# Designing a minibinder for an abasic site processing protein

Target, an abasic site processing protein: MCARFTQFGIRQIQENFGLTAPLPDLTPLYNIAPNAAVPVVVRTAEQGRHLRLMRWGLVPPWQDDHTTGVRMINARSETVAEKPSFRTAYKRRRCLVPTDGFFEWTGEKGDKQPWFIRSRKYAAFAGIWEIWERAEGYLETFSILTTAANGVVGQLHDRMPVWIFERDFGAWLGPGEANPALLAPAPDELTECWPVTRAMGNPRFQDPSAVVPIEVPGTLF

Starting binder: MTADEATDLVLALIREQLATSPGEPGDPENRADIIVVGLGTSDPLPLVVEPLSDPSDDPRARVSERRDGDEVIVVEGTLSELAAALRAFFARQ

Computed backbone of the complex, before any changes:
Amino acid sequence: MCARFTQFGIRQIQENFGLTAPLPDLTPLYNIAPNAAVPVVVRTAEQGRHLRLMRWGLVPPWQDDHTTGVRMINARSETVAEKPSFRTAYKRRRCLVPTDGFFEWTGEKGDKQPWFIRSRKYAAFAGIWEIWERAEGYLETFSILTTAANGVVGQLHDRMPVWIFERDFGAWLGPGEANPALLAPAPDELTECWPVTRAMGNPRFQDPSAVVPIEVPGTLF
Amino acid sequence: MTADEATDLVLALIREQLATSPGEPGDPENRADIIVVGLGTSDPLPLVVEPLSDPSDDPRARVSERRDGDEVIVVEGTLSELAAALRAFFARQ
């Protein structure tokens, strides 16, 4: 499960997506948890590529309420085109989630070590989004696509988010059909990771030290 | 949202996963990573939902709570067996 990530490279958001409007004031975020409001990149014919603020946790089309219920934080790329909760969004509402990396845990139950994982070249997560709209409210929500872990992430966890690299942003955002070849795991040589403070396990911990490498006791690192 | 409503939504999700992911029982591709919101407290409740058998009138599944990389099994069994345990679990939240 991809359940924690970062978005602190504000300059990279402005520079790497070809946005049609100036960036709003964005706060660098070092520990984004599910249900957070997150700026994501979408494309429309009317506005081109632009930022929208969405909740992380896609509301399935069959839910009657947007304030309570089940929300989907990940969508497995192997089945996203077929699942009722995802297939319309996969076809019609793709987004890019700007990120500087994500976290995963490894080790013994109750004593897990968090690791920060990032791409050596700028990439965004592949996302899909939905509109929940009724007389009583309006909400835009997204899910992050996942794939099988590559060799680097696979030492920590069996899944990773799908990274979309800059040359493929247009192909992912559309218009046009999603290209399944974009959903493959990122190359090992573009993936790096290091252990970080256990303090980031608390989602209220937002200090930039959340992504700083640490020494792990009993290791030669 | 009530404990009964949360239980019904999770059971419906399990049936949806089974209907659209006909892999081997326990196939990781049949997992769903979710949060439950609006259940008593303000904090989202992260769960992992895993179908464990082929579709049937009463299939098997596992529901686990995820905390900081740990997965703690809440209940495992048939959907009939899950209903009471999930209701009790959600009522405690």

Every structure and every change in binding described here is a computational prediction, and none has been measured.

## The first strand and its neighbours

What happens with I35K+E71M, which puts lysine in the binder's first strand and methionine in its fourth?

Result: Computed binding goes down sharply from the starting design, our first baseline. There, binder I35 rests against target P34, N35, R71 and I73 and pairs its backbone with R71, while the backbone of binder E71 hydrogen-bonds to target K109. The new design cannot be placed reliably on the target. A positive charge beside target R71 is a plausible cause, though the two replacements are not separated.

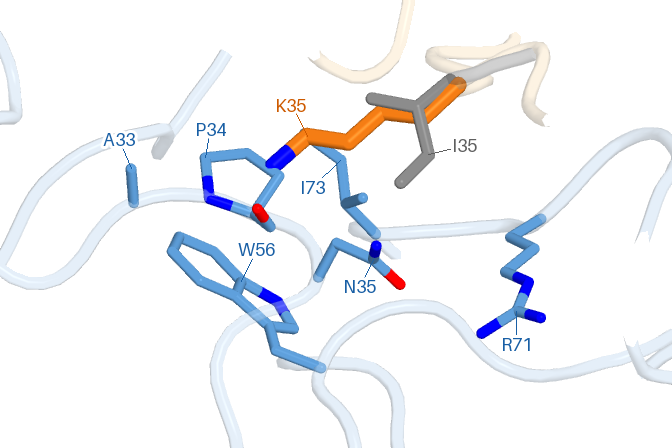
I35K overlaid on the baseline pose near target P34, N35, R71 and I73, with the old side chain gray, the new one orange and target residues blue. Here and below, any dashes link polar atoms that lie close in one sampled model; the text goes by what most predictions agree on, which may be fewer bonds.

How does leucine fare at that position, joined by a fourth-strand glutamine in I35L+D70Q?

Result: Predicted affinity is lower. Binder L35 keeps the backbone pairing but no longer lies against target N35 or I73, suggesting that shape matters as well as hydrophobicity. Binder Q70 also gives up the aspartate's contacts with target K109, G110 and K112, so either replacement could be responsible.

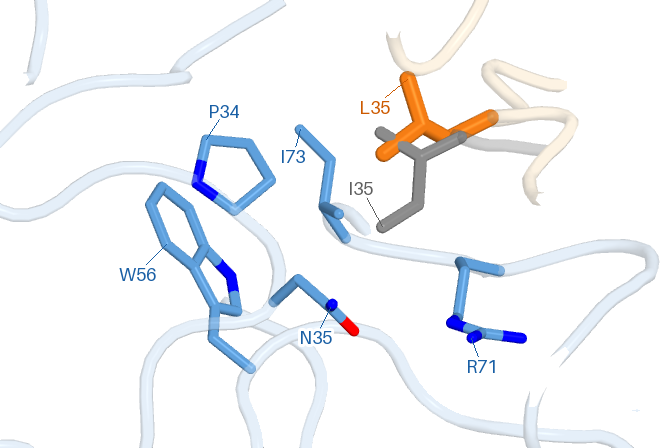
I35L among target P34, N35, R71 and I73.

What about L13F+I34L, which exchanges hydrophobic residues in the binder's first helix and first strand?

Result: Computed binding goes down. In the baseline, both side chains touch target M72. Binder F13 still does, but L34 retains only target V70, and the helix loses contacts with target W62, G69 and P84. Together, the new shapes may fit less closely around the methionine.

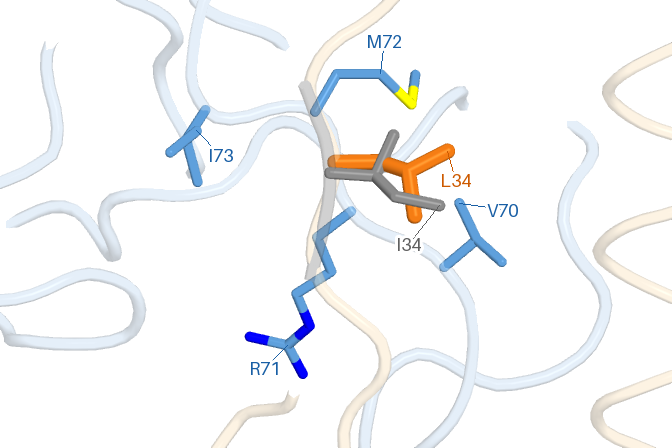
I34L beside target V70, R71, M72 and I73.

## The helix and the strand edge

What follows from Q17E+D33N, adding a negative charge to the binder's helix and removing one from its first strand?

Result: Predicted affinity is higher, and this design becomes the baseline. Binder E17 forms a salt bridge with target K83, where glutamine offered hydrogen bonds. Binder N33 keeps its backbone pairing with target I73 and adds packing against I73 and N74, plus a hydrogen bond to N74. Unlike aspartate, asparagine can donate a side-chain hydrogen bond as well as accept one. Either replacement may supply the gain, which comes despite a lost hydrogen bond between binder E16 and target W62.

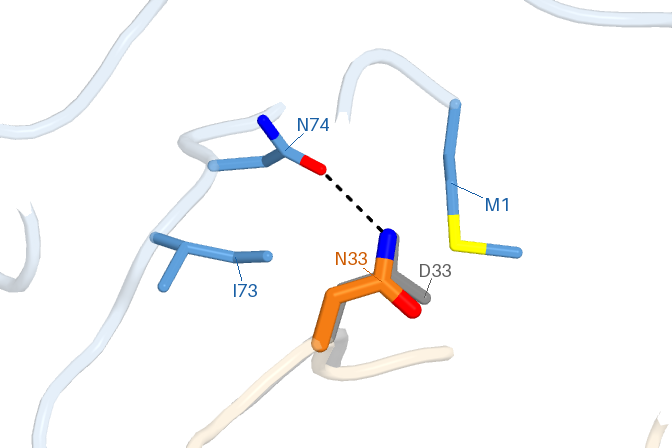
D33N with target M1, I73 and N74.

How does the binder's helix respond to E16R+E17Q?

Result: Computed binding goes far down. The baseline's E16 touches target P84 and hydrogen-bonds to the backbone of S85, while its E17 pairs with target K83. With both acids replaced, no dependable binding arrangement emerges. Since the starting binder accommodates Q17, arginine near the positive K83 is the likelier problem.

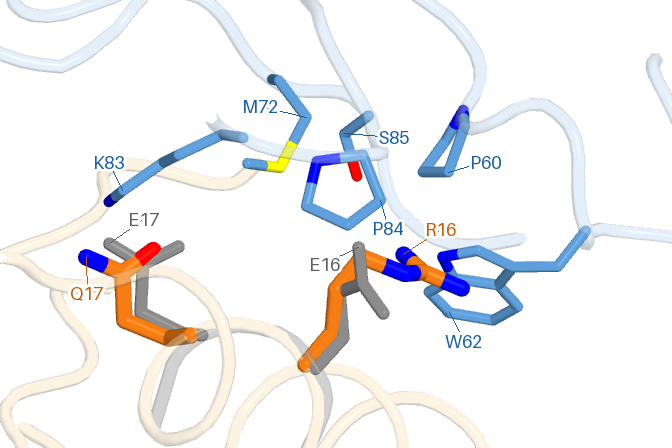
E16R+E17Q overlaid on the baseline pose near target W62, K83, P84 and S85.

What does E29F+N33Q do, with an aromatic ring in the binder loop after the helix and a longer amide in the strand?

Result: Predicted affinity is about the same, and the baseline stays. Binder F29 removes a negative charge near target E78 and lies against target A148 and R159. Binder Q33 keeps the backbone pairing but loses target N74. A gain may offset a loss, or both effects may be small.

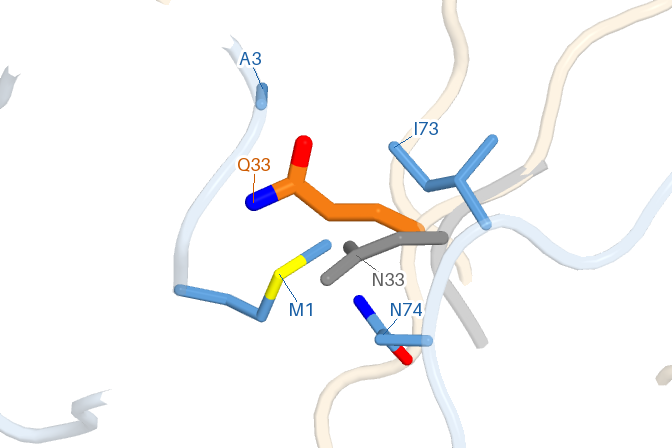
N33Q near target M1, A3, I73 and N74.

What if V37D places an acid just past the binder's first strand?

Result: Predicted affinity is much lower. Binder V37 leans on target R71 and makes a backbone hydrogen bond with target G69, whereas aspartate only grazes them. No salt bridge with the arginine appears, so this spot seems to favor nonpolar packing over an opposite charge.

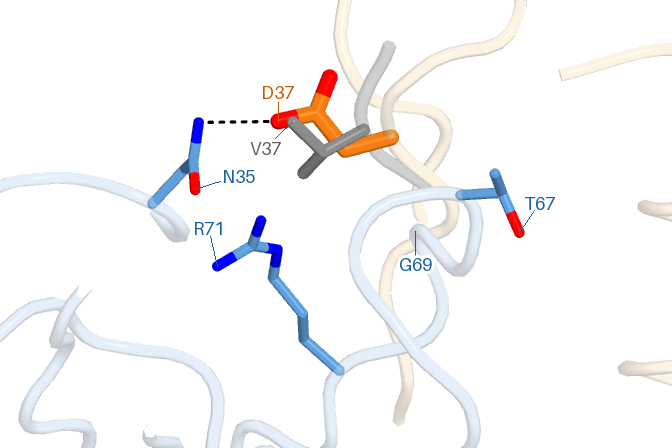
V37D beside target N35, T67, G69 and R71.

How do two aromatic residues, P28W+V36Y, affect the binder's loop and first strand?

Result: Computed binding goes down steeply. In the baseline, the backbone of binder P28 hydrogen-bonds to target R76, and binder V36 only brushes target G69 and V70. The design has no trustworthy pose from which to read new contacts. Added bulk or the loss of proline's stiffness could be the cause.

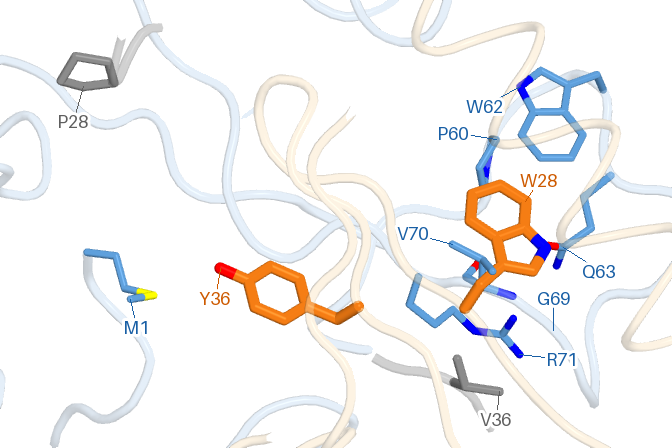
P28W+V36Y overlaid on the baseline pose, with target M1, W62, G69, V70 and R71.

## The loops and the strand between them

What does D68N change in the loop joining the binder's third and fourth strands?

Result: Computed binding goes up, and D68N joins Q17E+D33N in the baseline. The aspartate's salt bridge with target R4 becomes a hydrogen bond. Binder N68 still touches target G201, and now also hydrogen-bonds to its backbone and packs against target W105. These additions apparently outweigh the lost charge pair.

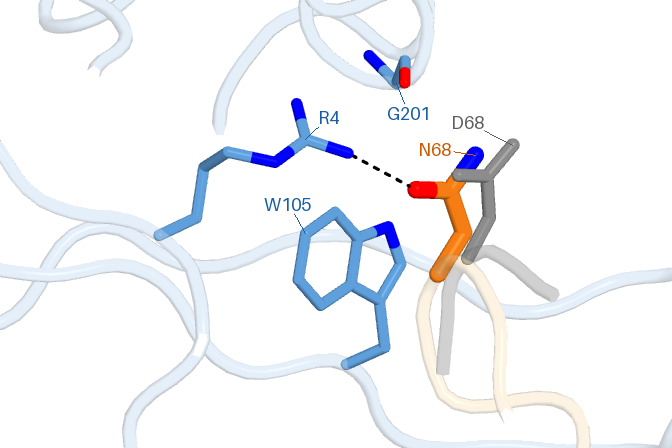
D68N with target R4, W105 and G201.

What is the effect of A32P, at the start of the binder's first strand?

Result: Predicted affinity is far lower. Binder A32 has no lasting contact with the target, yet the proline design finds no reliable pose. Proline restricts the backbone and lacks an amide hydrogen, so it may distort the strand where binder N33 pairs with target I73.

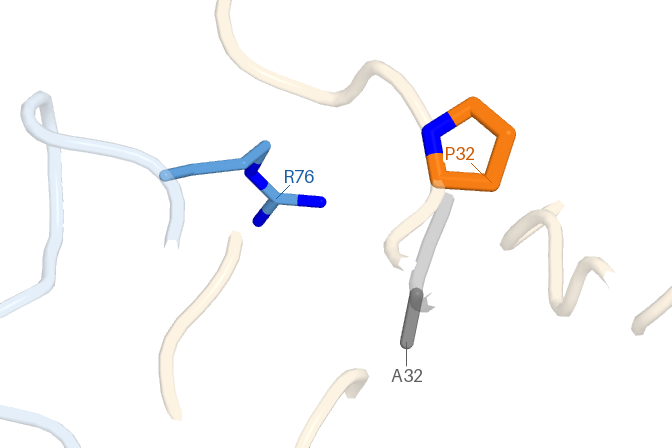
A32P near target R76.

How does the binder fare with N30M+E71L, two hydrophobic replacements in a loop and the fourth strand?

Result: Computed binding goes down a long way. In the baseline, binder N30 and E71 only skim target R76 and K109, respectively, and neither new residue makes a stable contact. The binder shifts, losing backbone hydrogen bonds from its P28 to target R76 and from its N33 to target I73. The damage therefore looks indirect.

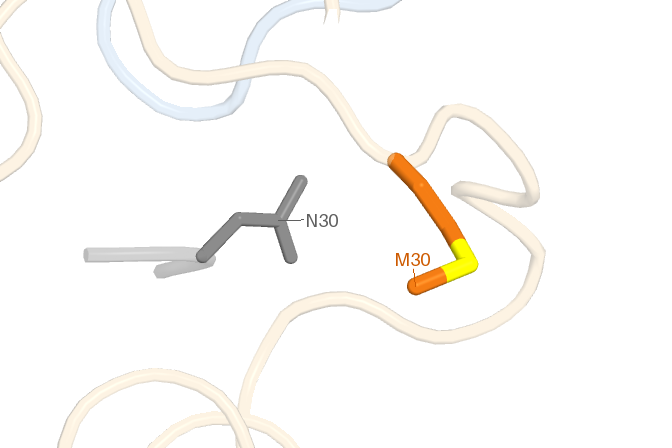
N30M with the baseline binder overlaid on the new pose and no target residue near enough to draw.

What happens when I34P puts proline within the binder's first strand?

Result: Predicted affinity is much lower. Binder I34 sits against target V70 and M72, while the proline design cannot be docked with confidence. Proline probably both removes that packing and disturbs the backbone pairing on either side.

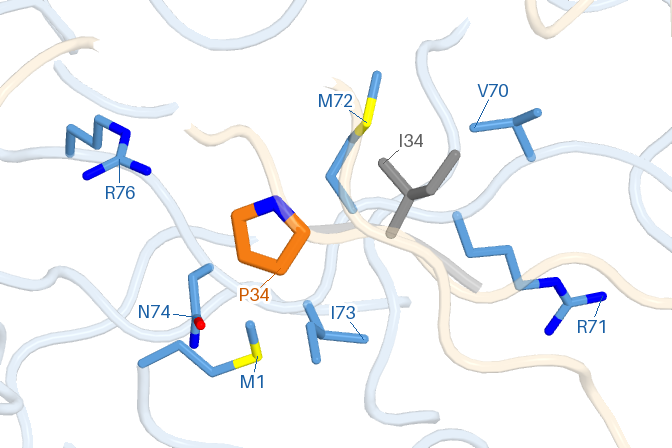
I34P overlaid on the baseline pose near target V70, R71, M72 and I73.

What comes of neutralizing a binder loop charge with E29Q?

Result: Computed binding is essentially unchanged, so the baseline keeps E29. Glutamine preserves the backbone hydrogen bond to target R76 and removes the like charge near target E78. That repulsion seems to cost little, perhaps because water screens it.

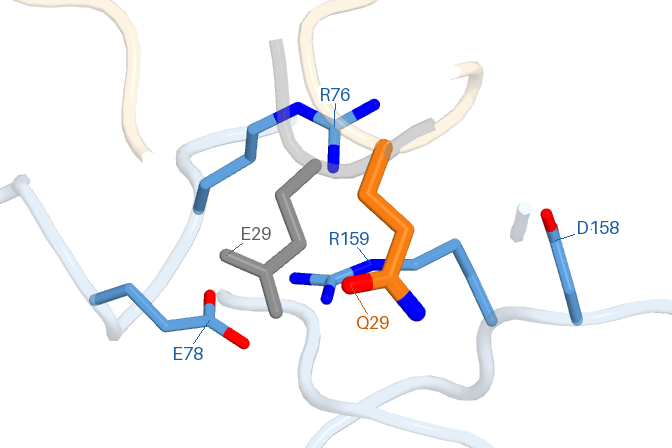
E29Q near target R76, E78, D158 and R159.

How does G69P play out, next to binder N68?

Result: Predicted affinity is far lower. Proline packs against target W105 and K112, which glycine hardly reaches, but binder N68 loses its hydrogen bond to target R4. The turn may need backbone angles that glycine allows and proline forbids.

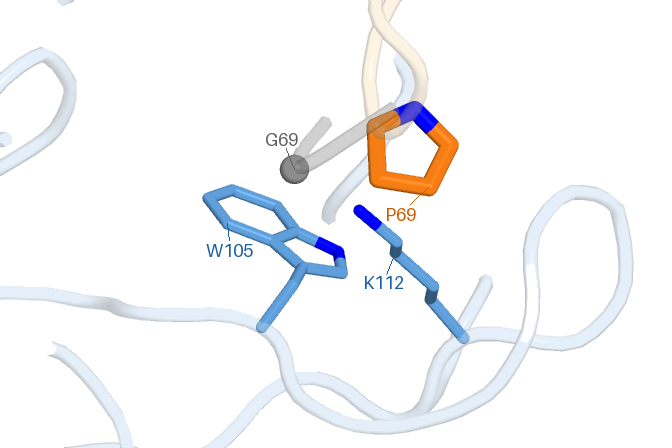
Binder G69P beside target W105 and K112.

What does a small polar side chain do in the binder design V37S?

Result: Computed binding goes down sharply. Serine keeps the backbone hydrogen bond with target G69 but loses valine's packing against target R71. Aspartate loses that packing too, which strengthens the inference that it matters.

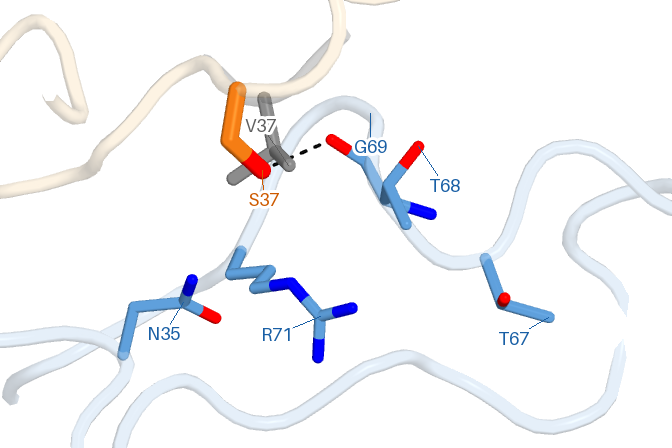
V37S near target N35, T68, G69 and R71.

And what about V36M, one position earlier in the binder?

Result: Predicted affinity is much lower. Valine has little contact here, whereas methionine touches target P34 and R71 and pairs its backbone with R71. Those contacts belong to binder I35 in the baseline, so the strand may have slipped by one residue. The binder's helix also loses hydrogen bonds to target K83 and S85.

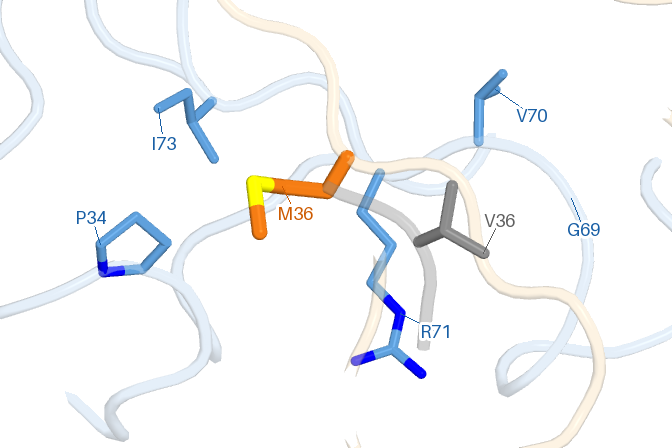
V36M among target P34, V70, R71 and I73.

What follows when R31D+N68S alters two binder loops?

Result: Computed binding goes down. Binder D31 turns a like-charge encounter with target R76 into a salt bridge, but S68 loses the asparagine's hydrogen bonds to target R4 and G201 and scarcely reaches W105. Binder E16 and T20 lose hydrogen bonds as well. These losses may outweigh the new charge pair, although neither replacement is tested alone.

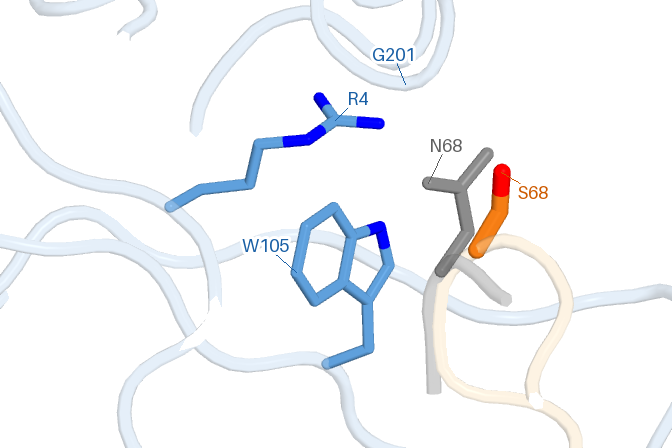
N68S with target R4, W105 and G201.

How does E29R+V37W fare, changing the loops on either side of the binder's first strand?

Result: Predicted affinity is far lower. Binder R29 touches target E78 but lacks the former backbone hydrogen bond to target R76. Binder W37 hydrogen-bonds to the backbones of target T67 and G69 without packing against R71, and binder P44 loses target N35. The missing R71 contact fits the other position 37 designs, though E29R may contribute.

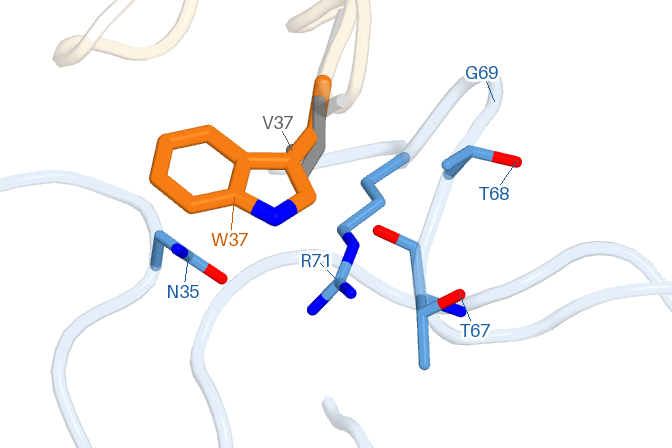
V37W near target N35, T67, G69 and R71.

## The whole interface

The best design carries Q17E+D33N+D68N, with a confidently modelled interface and much higher predicted affinity than the start.

Its sequence: MTADEATDLVLALIREELATSPGEPGDPENRANIIVVGLGTSDPLPLVVEPLSDPSDDPRARVSERRNGDEVIVVEGTLSELAAALRAFFARQ

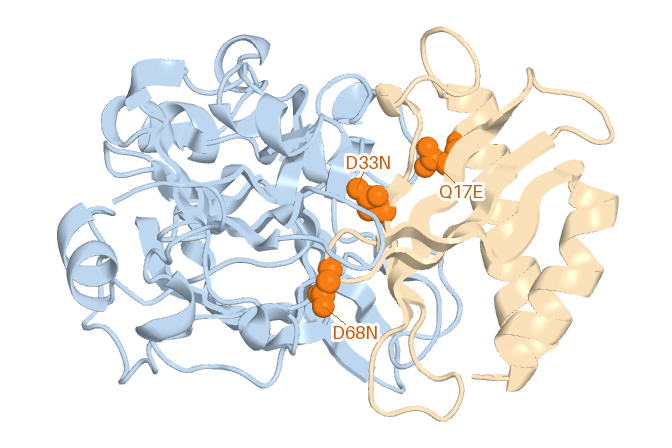
The whole final complex, with the target pale blue, the binder pale orange and the side chains of Q17E+D33N+D68N as orange spheres.

The predictions favor a binder strand whose backbone pairs with target I73, R71 and G69 through binder positions 33, 35 and 37. Branched hydrophobic side chains support it: binder I34 against target V70 and M72, binder I35 against target P34, N35, R71 and I73, and binder V37 against target R71.

Around that strand, they favor well-placed polar groups. The clearest case is binder N68, whose amide side chain sits among target R4, W105 and G201. Binder E17 facing target K83 and binder N33 facing target N74 are supported as a pair. The best design also retains binder L13 at target M72, binder E16 at target P84 and S85, and binder D70 at target K109, G110 and K112. Binder position 29 accepts a neutral amide with little predicted change.

The predictions argue against proline at binder positions 32, 34 and 69, against larger residues at 36, and against polar or bulky ones at 37. Designs with a positive charge at binder position 16 or 35 also fare poorly, though each includes a second replacement. An extra contact or salt bridge is unlikely to raise computed binding if it costs the strand its fit or the turn its shape.